The binder covers a mostly helical face of its target, a transcription factor domain-containing protein from Penicillium. Much of that face is greasy, built from leucine, isoleucine, valine and methionine, with tryptophans, lysines, arginines and acidic residues among them. A good partner has to bury the greasy parts and answer the charges.

Target sequence: MESDSQSSSLLEKRDRSSFYAPREVPLMVQSMIVIGLWASGEQASQSAAKDLHNKLDAAIREQTEKWDASDYEVSSSCRWPLATFQAILLHIIFSCMVESQHNSDFELKVSVTPKTTELFAALVRSCRKLGLFYYPNILAQYRDTGDEALALLFIEETKRFNLSLYKLGRKLSLTSVGTHTLDWRVTTNDLQFPMPKGRILWDAATRSEWDRAVPVGSIGPELNETVENTWMSRSAELLEYI

Starting binder, a 78-residue minibinder: MSEFLREFLSLAKKYIKSDDDDGGGDLAEIYKILRELLERSSDSDSDFFDYELVIDIVDSFIYRYKRRAETDKKKKKK

In silico complex, binder last:
């Protein structure tokens, strides 16, 4: 077996019931490259970042059938393309940043183009259609994962993505002057899941640390009335800290 | 600075060019350098470029990807 390229493909393909689709990782890396080039501060690198960003924008819009669920019946059999959604969100954040600097002069306080806000709205609608914001769906998405520790991490990752989506939407709502369709952003009423746990899950080095962080086998939050009382949509003070 | 950028691009190109057998090692290093670049370039003038927001997105992805790669190595008997 030459090269471990097939082993890396096996990583993704052995996980066809897994957390990531094969092409999600390259898009995420490319979005990270754009940000890194920009963060370097050098003019040539920032110009390259914009060039790469433009190519990614075309690719993202051309491949909507791979990530945009707004026109499909929700299919329950496939895992959510969360890494693709994360990459698109990073892409949108970069768009907003670049556009805000370009429009910071004497023009309107609107710093973001309709093209960018339409892409953001499409991402939100796809996530809402898939049910990403509703805790029972999040739990059900990973219920059959053979690795409880990984399933719990993915659940927390989903919560954190949803919060990031909410935070960007809130920022856009404060600066946008254009009209939006209903449900164009995540609102507090959408956040139907408990606050993400701290970094204990991310930093656990041993199984006993894992066991202390989150009880193994905790299933069915709709069967536990206290869980709904802990949803962010049900607690205004939790929203102050995000 | 440009040294960080050069290392970042080298690792990213290697990873994208179907260096898929690396698991999470190179990707974790790419993130480490990105985080250093972001921390040094923090810009208070941009309301949308929230470095903590970007880091939250990337950090959760990288950590989960590393744990996935470790799990797959344990299953490598097959």
């Amino acid at each position: 077996m030459e090269s471990d390229s097939q082993s890396s493909s096996l990583l993704e393909k052995r996980d066809r019931s897994s957390f990531y689709a094969p092409r999600e990782v390259p898009l995420m890396v490319q979005s990270m490259i754009v940000i890194g080039l920009w963060a370097s501060g050098e003019q040539a690198s920032q110009s390259a970042a914009k060039d790469l960003h433009n190519k990614l924008d075309a690719a993202i819009r051309e491949q909507t059938e791979k990530w945009d669920a707004s026109d499909y019946e929700v299919s329950s059999s496939c895992r959510w393309p969360l890494a693709t959604f994360q990459a698109i969100l990073l892409h949108i954040i970069f768009s907003c940043m670049v556009e805000s600097q370009h429009n910071s002069d004497f023009e309107l306080k609107v710093s973001v183009t309709p093209k960018t806000t339409e892409l953001f709205a499409a991402l939100v609608r796809s996530c809402r259609k898939l049910g990403l914001f509703y805790y029972p769906n999040i739990l059900a998405q990973y219920r059959d994962t053979g690795d409880e520790a990984l399933a719990l991490l993915f659940i927390e990752e989903t919560k954190r993505f949803n919060l990031s989506l909410y935070k960007l939407g809130r920022k856009l709502s404060l600066t946008s002057v254009g009209t939006h369709t209903l449900d164009w952003r995540v609102t507090t009423n959408d956040l139907q899941f408990p606050m993400p746990k701290g970094r204990i899950l991310w930093d656990a080095a041993t199984r006993s640390e894992w066991d202390r962080a989150v009880p193994v086998g905790s299933i069915g939050p709709e069967l536990n009335e206290t869980v709904e009382n802990t949803w962010m949509s049900r607690s205004a003070e939790l929203l102050e800290y995000i | 600075m440009s040294e960080f950028l050069r290392e970042f691009l080298s690792l990213a190109k290697k990873y994208i060019k179907s260096d898929d057998d690396d698991g999470g090692g190179d990707l974790a290093e790419i993130y480490k350098i990105l985080r250093e670049l972001l921390e040094r370039s923090s810009d208070s003038d941009s309301d949308f470029f929230d470095y903590e927001l970007v880091i939250d997105i990337v950090d959760s992805f990288i950590y989960r990807y590393k744990r996935r790669a470790e799990t797959d190595k344990k299953k490598k008997k097959k």

The binder has three helices. In helix 1, Leu5, Phe8, Leu9, Ala12, Tyr15 and Ile16 lie against target residues between Val25 and Ser40. In helix 2, Leu34, Leu37 and Leu38 meet the target's Met32, Ile35, Gly36 and Ala39. Helix 3 is the longest contact: Phe48 and Phe49 sit near target Met97 and Leu168, Asp50 forms a salt bridge with target Lys171, Ile57 and Phe61 reach the region around target Gln86, and Arg64 pairs with target Glu157.

The structures and binding effects described here are plausible, but they are computed, not measured. Each design mutates the reference, meaning the best design so far; a design predicted to bind better becomes the new reference.

## Leu38Lys + Phe48Met

This design mutates helix 2 and the start of helix 3, and its predicted binding is weaker than that of the reference, which stays the starting binder. In the reference, Leu38 rests against target Ile35, while Phe48 is surrounded by target Cys96, Ser100, Val112, Leu168, Lys171, Leu172 and Thr175. The model does not settle on a reliable placement for the mutant, so its new contacts are unknown. Lysine probably suits position 38 poorly, since it brings a charge to a nonpolar neighbor, but the pair cannot be separated.

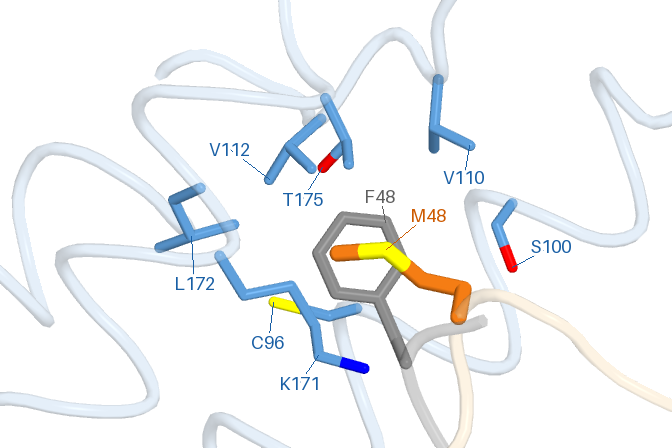
Phe48Met in close-up, with the old side chain gray, the new one orange and target residues including Cys96, Val112, Lys171 and Leu172 blue. Dashes in these pictures mark polar contacts in a single prediction; only those that persist from model to model count as bonds in the text.

## Asp21Phe

Placing an aromatic ring in the loop after helix 1 is predicted to weaken binding, so the reference is unchanged. Asp21 has no lasting contact with the target, whereas Phe21 reaches target Val25. Elsewhere, binder Met1 gains target Ser40 and binder Tyr63 gains target Trp210. These are all gains, so the contacts do not explain the result.

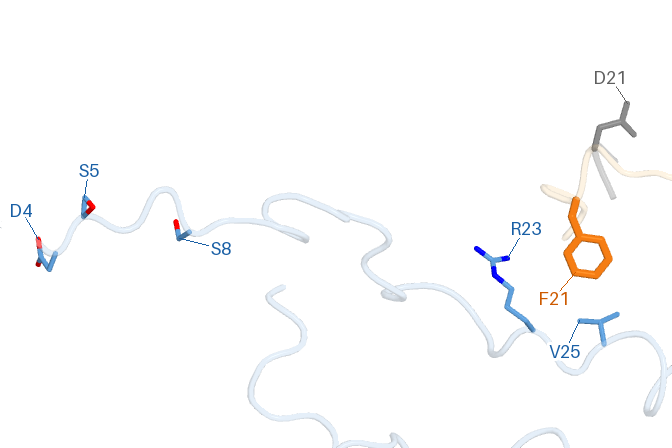
Asp21Phe in close-up, with target residues Asp4, Ser5, Ser8, Arg23 and Val25.

## Ile30Gly

With glycine at position 30 in helix 2, predicted affinity falls, and the reference carries on as before. Ile30 only grazes target Met32, and Gly30 touches nothing. Binder Phe8 also loses target Gly36, and binder Arg35 comes close to target Arg199, a pairing of like charges. Glycine tends to loosen helices, which may matter more here than the small contact lost.

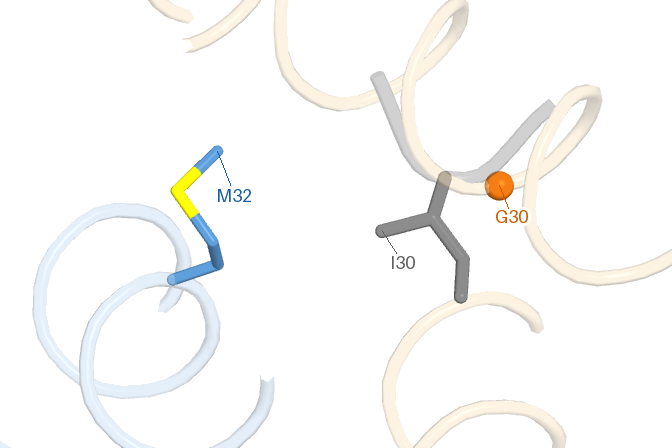
Ile30Gly in close-up, beside target Met32.

## Asp72Asn

Swapping this acid for its neutral counterpart near the end of helix 3 leaves predicted binding about the same, and the mutation is not kept. Neither Asp72 nor Asn72 has a steady contact with the target, which probably explains why losing the charge matters so little.

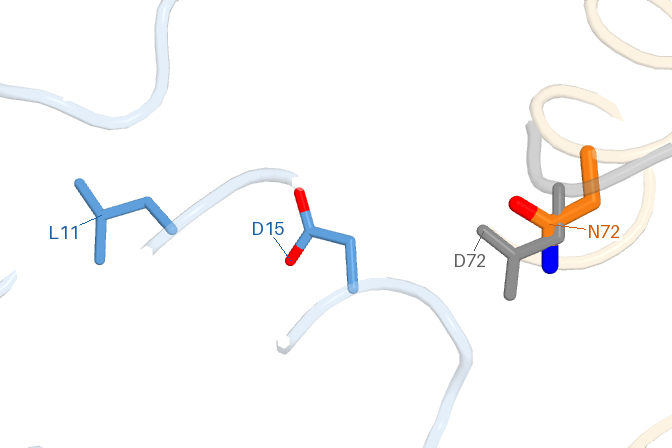
Asp72Asn in close-up, with target residues Leu11 and Asp15.

## Phe48Glu + Phe61Trp

Two mutations in helix 3 together leave predicted affinity roughly level, and the reference stands. Glu48 gives up every contact Phe48 had with the target. Trp61 keeps target Met28 and loses Val25 and Ala83, but it gains target Gln86, including a hydrogen bond. The binder shifts as well: Phe49 trades target Met97 for Lys171, and Asp50 now touches Met97. Gains at 61 may be offsetting losses at 48, though neither mutation is tested alone here.

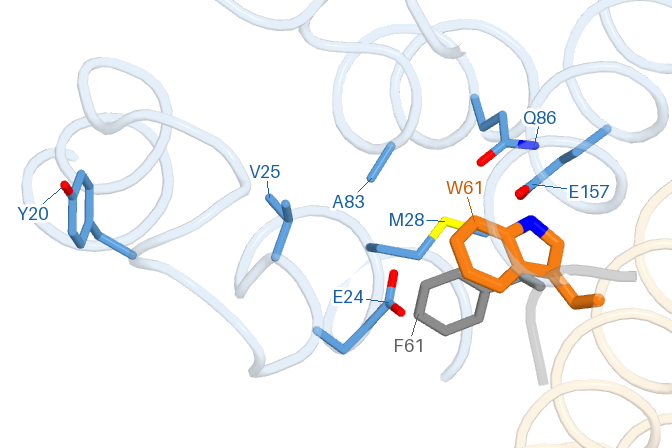
Phe61Trp in close-up, with target residues including Val25, Met28, Ala83 and Gln86.

## Leu5Trp

A tryptophan near the start of helix 1 is predicted to destabilize the complex, so Leu5 stays in the reference. Leu5 touches target Leu37 and Ser40; Trp5 keeps Leu37 but loses Ser40. Its neighbor in the binder, Leu9, loses its own contact with target Leu37. The larger ring may be crowding Leu9 out.

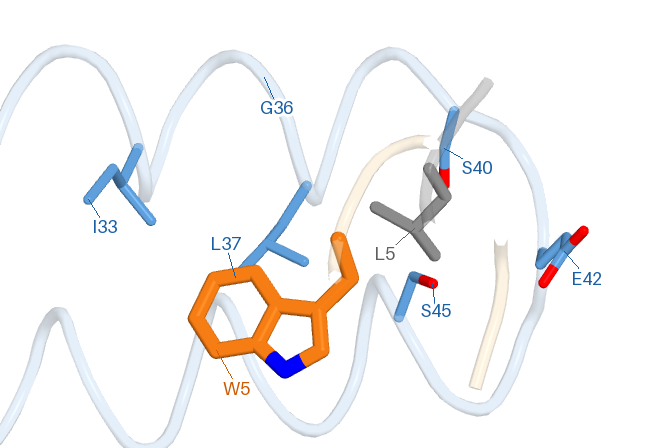
Leu5Trp in close-up, with target residues including Gly36, Leu37 and Ser40.

## Asp59Tyr

Tyrosine at position 59 of helix 3 makes no real difference to predicted binding, and the reference does not change. Asp59 has no steady partner on the target. Tyr59 lies against target Trp202, and its side chain hydrogen-bonds to that residue's backbone. Nothing in the contacts shows why this apparent gain brings no predicted benefit.

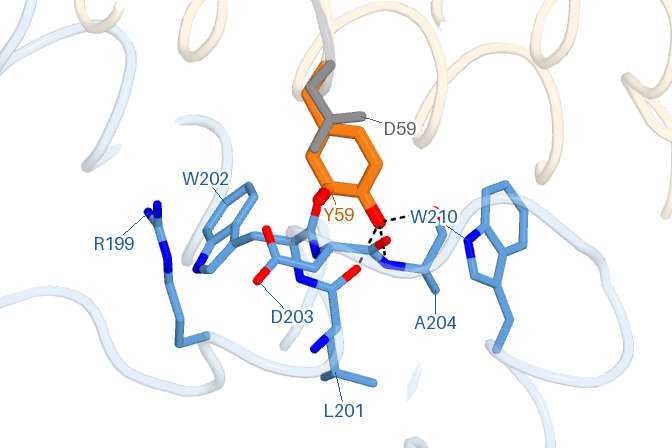
Asp59Tyr in close-up, with target residues including Leu201, Trp202 and Trp210.

## Ile57Val

Trimming this helix 3 side chain slightly is predicted to strengthen binding by a large margin, and Ile57Val enters the reference. Val57 keeps target Gln86, Leu89 and Leu90 and loses only Ser164. The whole binder shifts, and Phe49 gains target Cys96, Leu168 and Lys171. There are losses too: binder Leu37 leaves target Gly36, Leu38 leaves Ile35, and Phe48 leaves Leu172. The smaller valine may give helix 3 room to settle into this new placement.

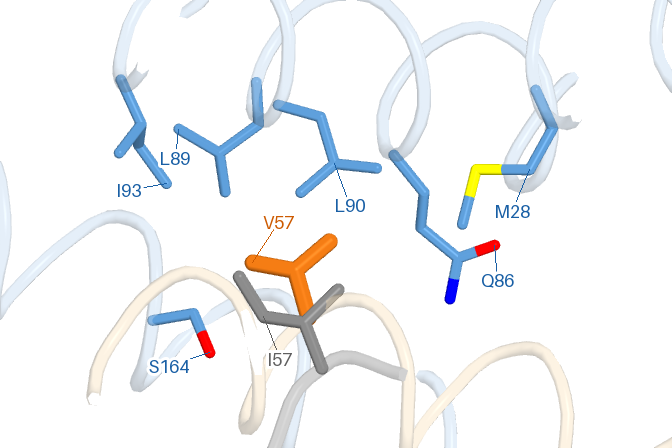
Ile57Val in close-up, with target residues including Gln86, Leu89, Leu90 and Ser164.

## Glu70Ile

Replacing this acid late in helix 3 barely moves predicted affinity, and the reference keeps Glu70. Glu70 sits near target Asp211, a like charge. Ile70 instead rests on target Arg207 and Trp210, and in the shifted pose binder Arg67 gains target Leu150. Removing a repulsion and adding contacts might be expected to help; the contacts do not show why the prediction stays flat.

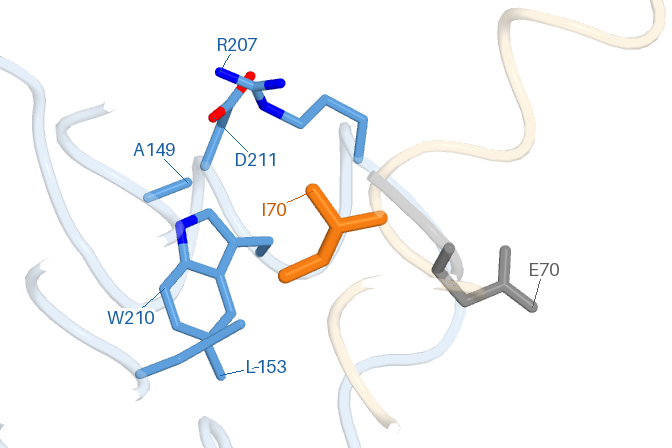
Glu70Ile in close-up, with target residues including Arg207, Trp210 and Asp211.

## Leu5Glu + Tyr51Met

Changing helix 1 and helix 3 together leaves predicted binding far weaker, and neither mutation is carried forward. Glu5 loses both target Leu37 and Ser40. Met51 keeps target Met97 but loses Ala39. As the pose shifts, binder Leu37 and Leu38 gain target Gly36, Ala39 and Ile35, while Phe8 loses Met32 and Ile16 loses Val29. A charged side chain is probably a poor match for target Leu37, but the share owed to each mutation is unknown.

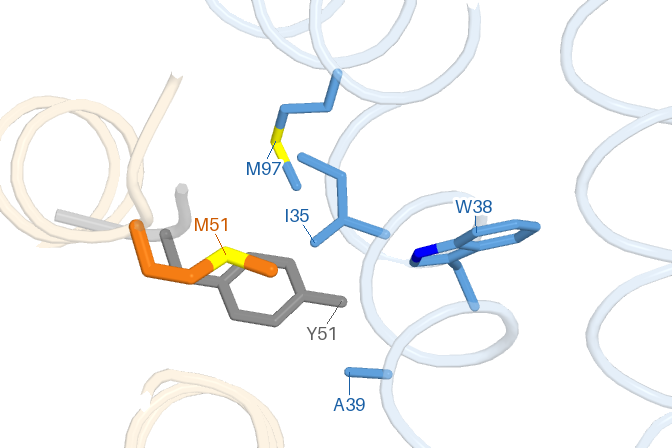
Tyr51Met in close-up, with target residues Ile35, Trp38, Ala39 and Met97.

## Leu38Met + Asp47Asn + Arg68Gln

Predicted affinity rises plainly with these three mutations, and all of them join Ile57Val in the reference. Met38 lies firmly against target Ile35, which Leu38 was only brushing. Asn47 reaches target Gln101, where Asp47 had no steady contact. Gln68 settles on target Leu150, where Arg68 made only light contact with Leu150 and Leu153. The pose shifts again: binder Tyr31 gains Met32, Leu37 gains Gly36 and Tyr51 gains Ile35, while Leu53 loses Lys167 and Leu168, and Val57 loses Leu90. Methionine's flexible, nonpolar chain plausibly suits Ile35, but the credit cannot be divided among the three.

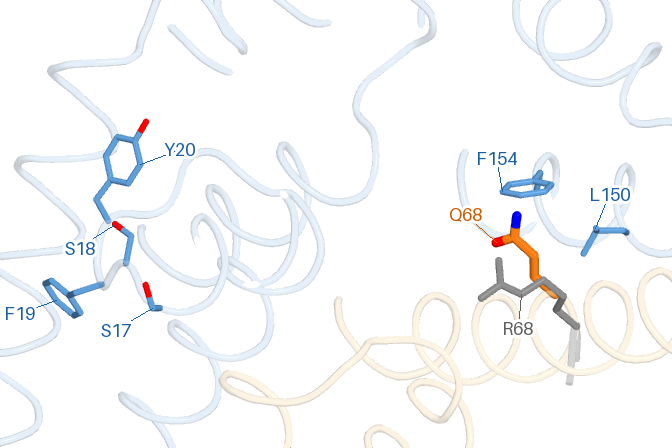
Arg68Gln in close-up, with target residues including Tyr20, Leu150 and Phe154.

## Leu34Phe + Asp50Glu

This pair, one mutation in helix 2 and one in helix 3, is predicted to stabilize the complex further, and both become part of the reference. Phe34 keeps target Met32 and Ile35 and adds Gly36. Glu50 contacts target Ile93 and Met97 and forms a salt bridge with Lys171, where Asp50 had only grazed Met97. Binder Ser41 now hydrogen-bonds to the backbone of target Ala39, Asp43 hydrogen-bonds to Trp38, and Asn47 gains Met97. In exchange, Phe8 loses Met32, and Phe48 loses Val110 and a backbone hydrogen bond to Lys171. The larger nonpolar ring at 34 and the opposite charges at 50 both fit their surroundings, though neither effect is isolated.

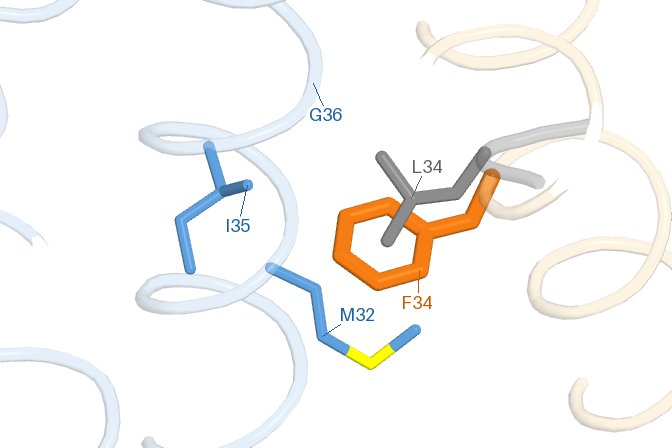
Leu34Phe in close-up, with target residues Met32, Ile35 and Gly36.

## Phe8Met + Tyr31Trp + Phe61Trp

One mutation in each helix adds up to far weaker predicted binding, and the reference stays put. Met8 loses target Ile33 and only skims Met32 and Gly36. Trp31 gains Met28 and Val29 and sits more firmly on Met32. Trp61 loses target Val25, keeps Met28 and Gln86, hydrogen-bonds to Gln86, and adds Leu90 and Glu157. Binder Tyr51 also gains Ala39. The losses gather in helix 1, where Leu5 gives up Ser40, Leu9 gives up Leu37 and Ala12 gives up Ile33. Replacing the Phe8 ring with a slimmer chain may have loosened that helix, but the three mutations are not separated.

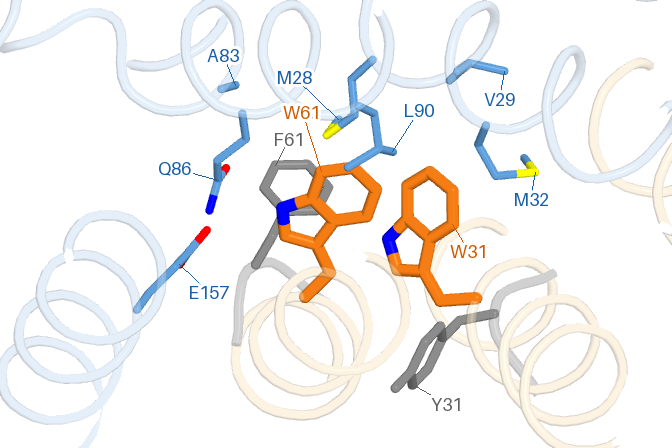
Phe61Trp and Tyr31Trp in close-up, with target residues including Met28, Val29, Gln86 and Glu157.

## Ile30Val + Phe34Glu

These two helix 2 mutations are predicted to weaken binding severely, so Ile30 and Phe34 remain in the reference. Val30 loses the light touch on target Met32, and Glu34 loses Met32, Ile35 and Gly36 altogether. Binder Ser41 loses its hydrogen bond and its packing at target Ala39, and Ile16 loses Val29. New contacts from Phe8 to Met32, Tyr51 to Ala39 and Phe61 to Ala83 do not make up for this in the prediction. The likeliest reason is the charge placed in a nonpolar spot at 34, although Val30 may contribute.

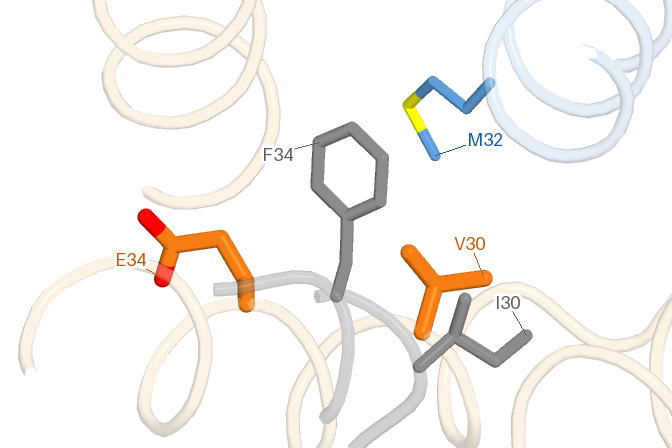
Phe34Glu and Ile30Val in close-up, with the old binder laid onto the new pose beside target Met32.

## Asn47Ile

Exchanging asparagine for isoleucine at the start of helix 3 makes predicted affinity fall sharply, and Asn47 is retained. Asn47 rests on target Met97; Ile47 only skims Trp38, Ala39 and Met97. Binder Asp43 loses its hydrogen bond to target Trp38, Phe8 loses Gly36 and Phe49 loses Lys167, while Glu50 gains packing against Lys171 and Phe61 gains Ala83. The branched, nonpolar side chain seems to fit this spot less well than the polar one.

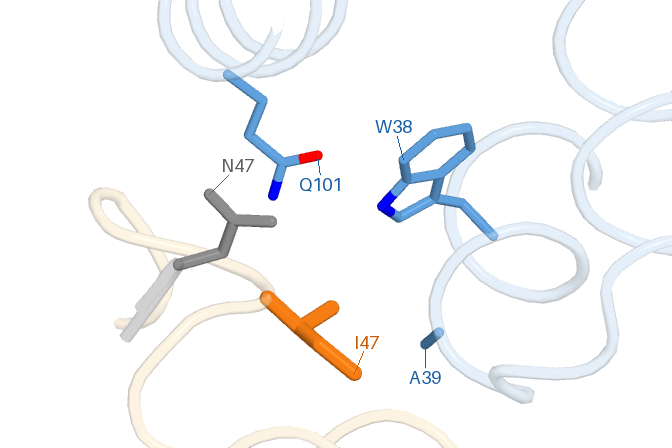
Asn47Ile in close-up, with the old binder laid onto the new pose beside target Trp38, Ala39 and Gln101.

## Ile30Phe

A phenylalanine at position 30 leaves predicted binding weaker, and the reference keeps isoleucine. Phe30 makes more contact than Ile30 did, reaching target Val29, Met32 and Ile33, and binder Leu37 gains Ser40. Meanwhile Ile16 loses Val29 and Tyr63 loses Leu153. The bulky ring may be displacing Ile16 from Val29.

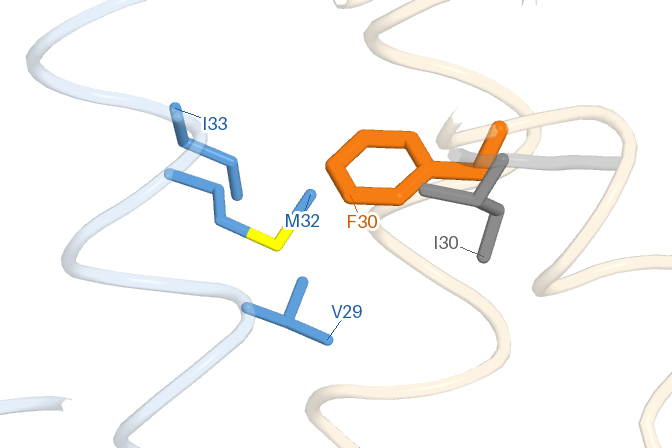
Ile30Phe in close-up, with target residues Val29, Met32 and Ile33.

## The best design

The best design carries Leu34Phe, Leu38Met, Asp47Asn, Asp50Glu, Ile57Val and Arg68Gln, and its predicted binding is far stronger than that of the starting binder.

Final binder: MSEFLREFLSLAKKYIKSDDDDGGGDLAEIYKIFRELMERSSDSDSNFFEYELVIDVVDSFIYRYKRQAETDKKKKKK

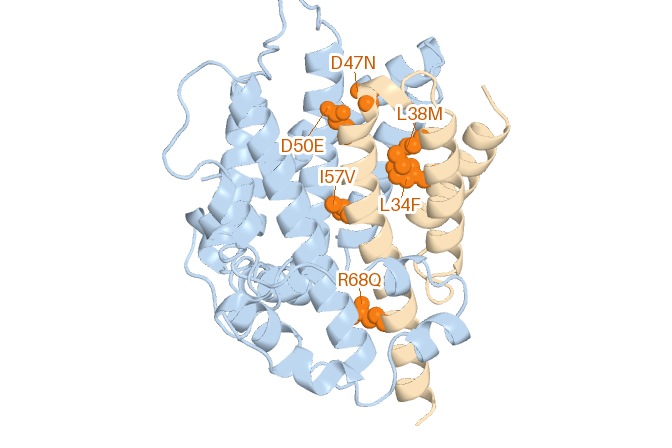
The whole final complex, with the target pale blue, the binder pale orange, and the side chains that differ from the start shown as orange spheres.

## What this target wants from a binder

The predictions favor nonpolar side chains from helices 1 and 2 against the target's Val25 to Ala39 stretch. At position 5, leucine is preferred to tryptophan; glutamate appears only in a much weaker pair. Position 34 seems to want a large nonpolar group, with phenylalanine in a stronger pair and glutamate in a far weaker one. Position 38 follows the same pattern, with methionine in a stronger trio and lysine in a weaker pair. Isoleucine is the safest choice at 30: glycine and phenylalanine are each predicted to be worse, and valine is tested only beside Phe34Glu.

In helix 3, valine at 57 has the clearest support, as a single mutation with a large predicted gain. Asparagine at 47 is strongly preferred to isoleucine, while its advantage over aspartate is not isolated. An acid at 50 can pair with target Lys171, and glutamate does so in the best design. Arg64 and Arg67 face target Glu157 and Asp147 with opposite charges; this is sensible chemistry to keep, though no design tests it. Tryptophan at 61 is unresolved, since it appears only alongside other mutations.

Positions 59, 70 and 72 tolerate the single changes tried, with no predicted gain. What to avoid is charge set against the nonpolar patch, and bulk added merely to touch more of the target: Asp21Phe and Ile30Phe both gain contacts at the mutated position, yet both are predicted to bind more weakly.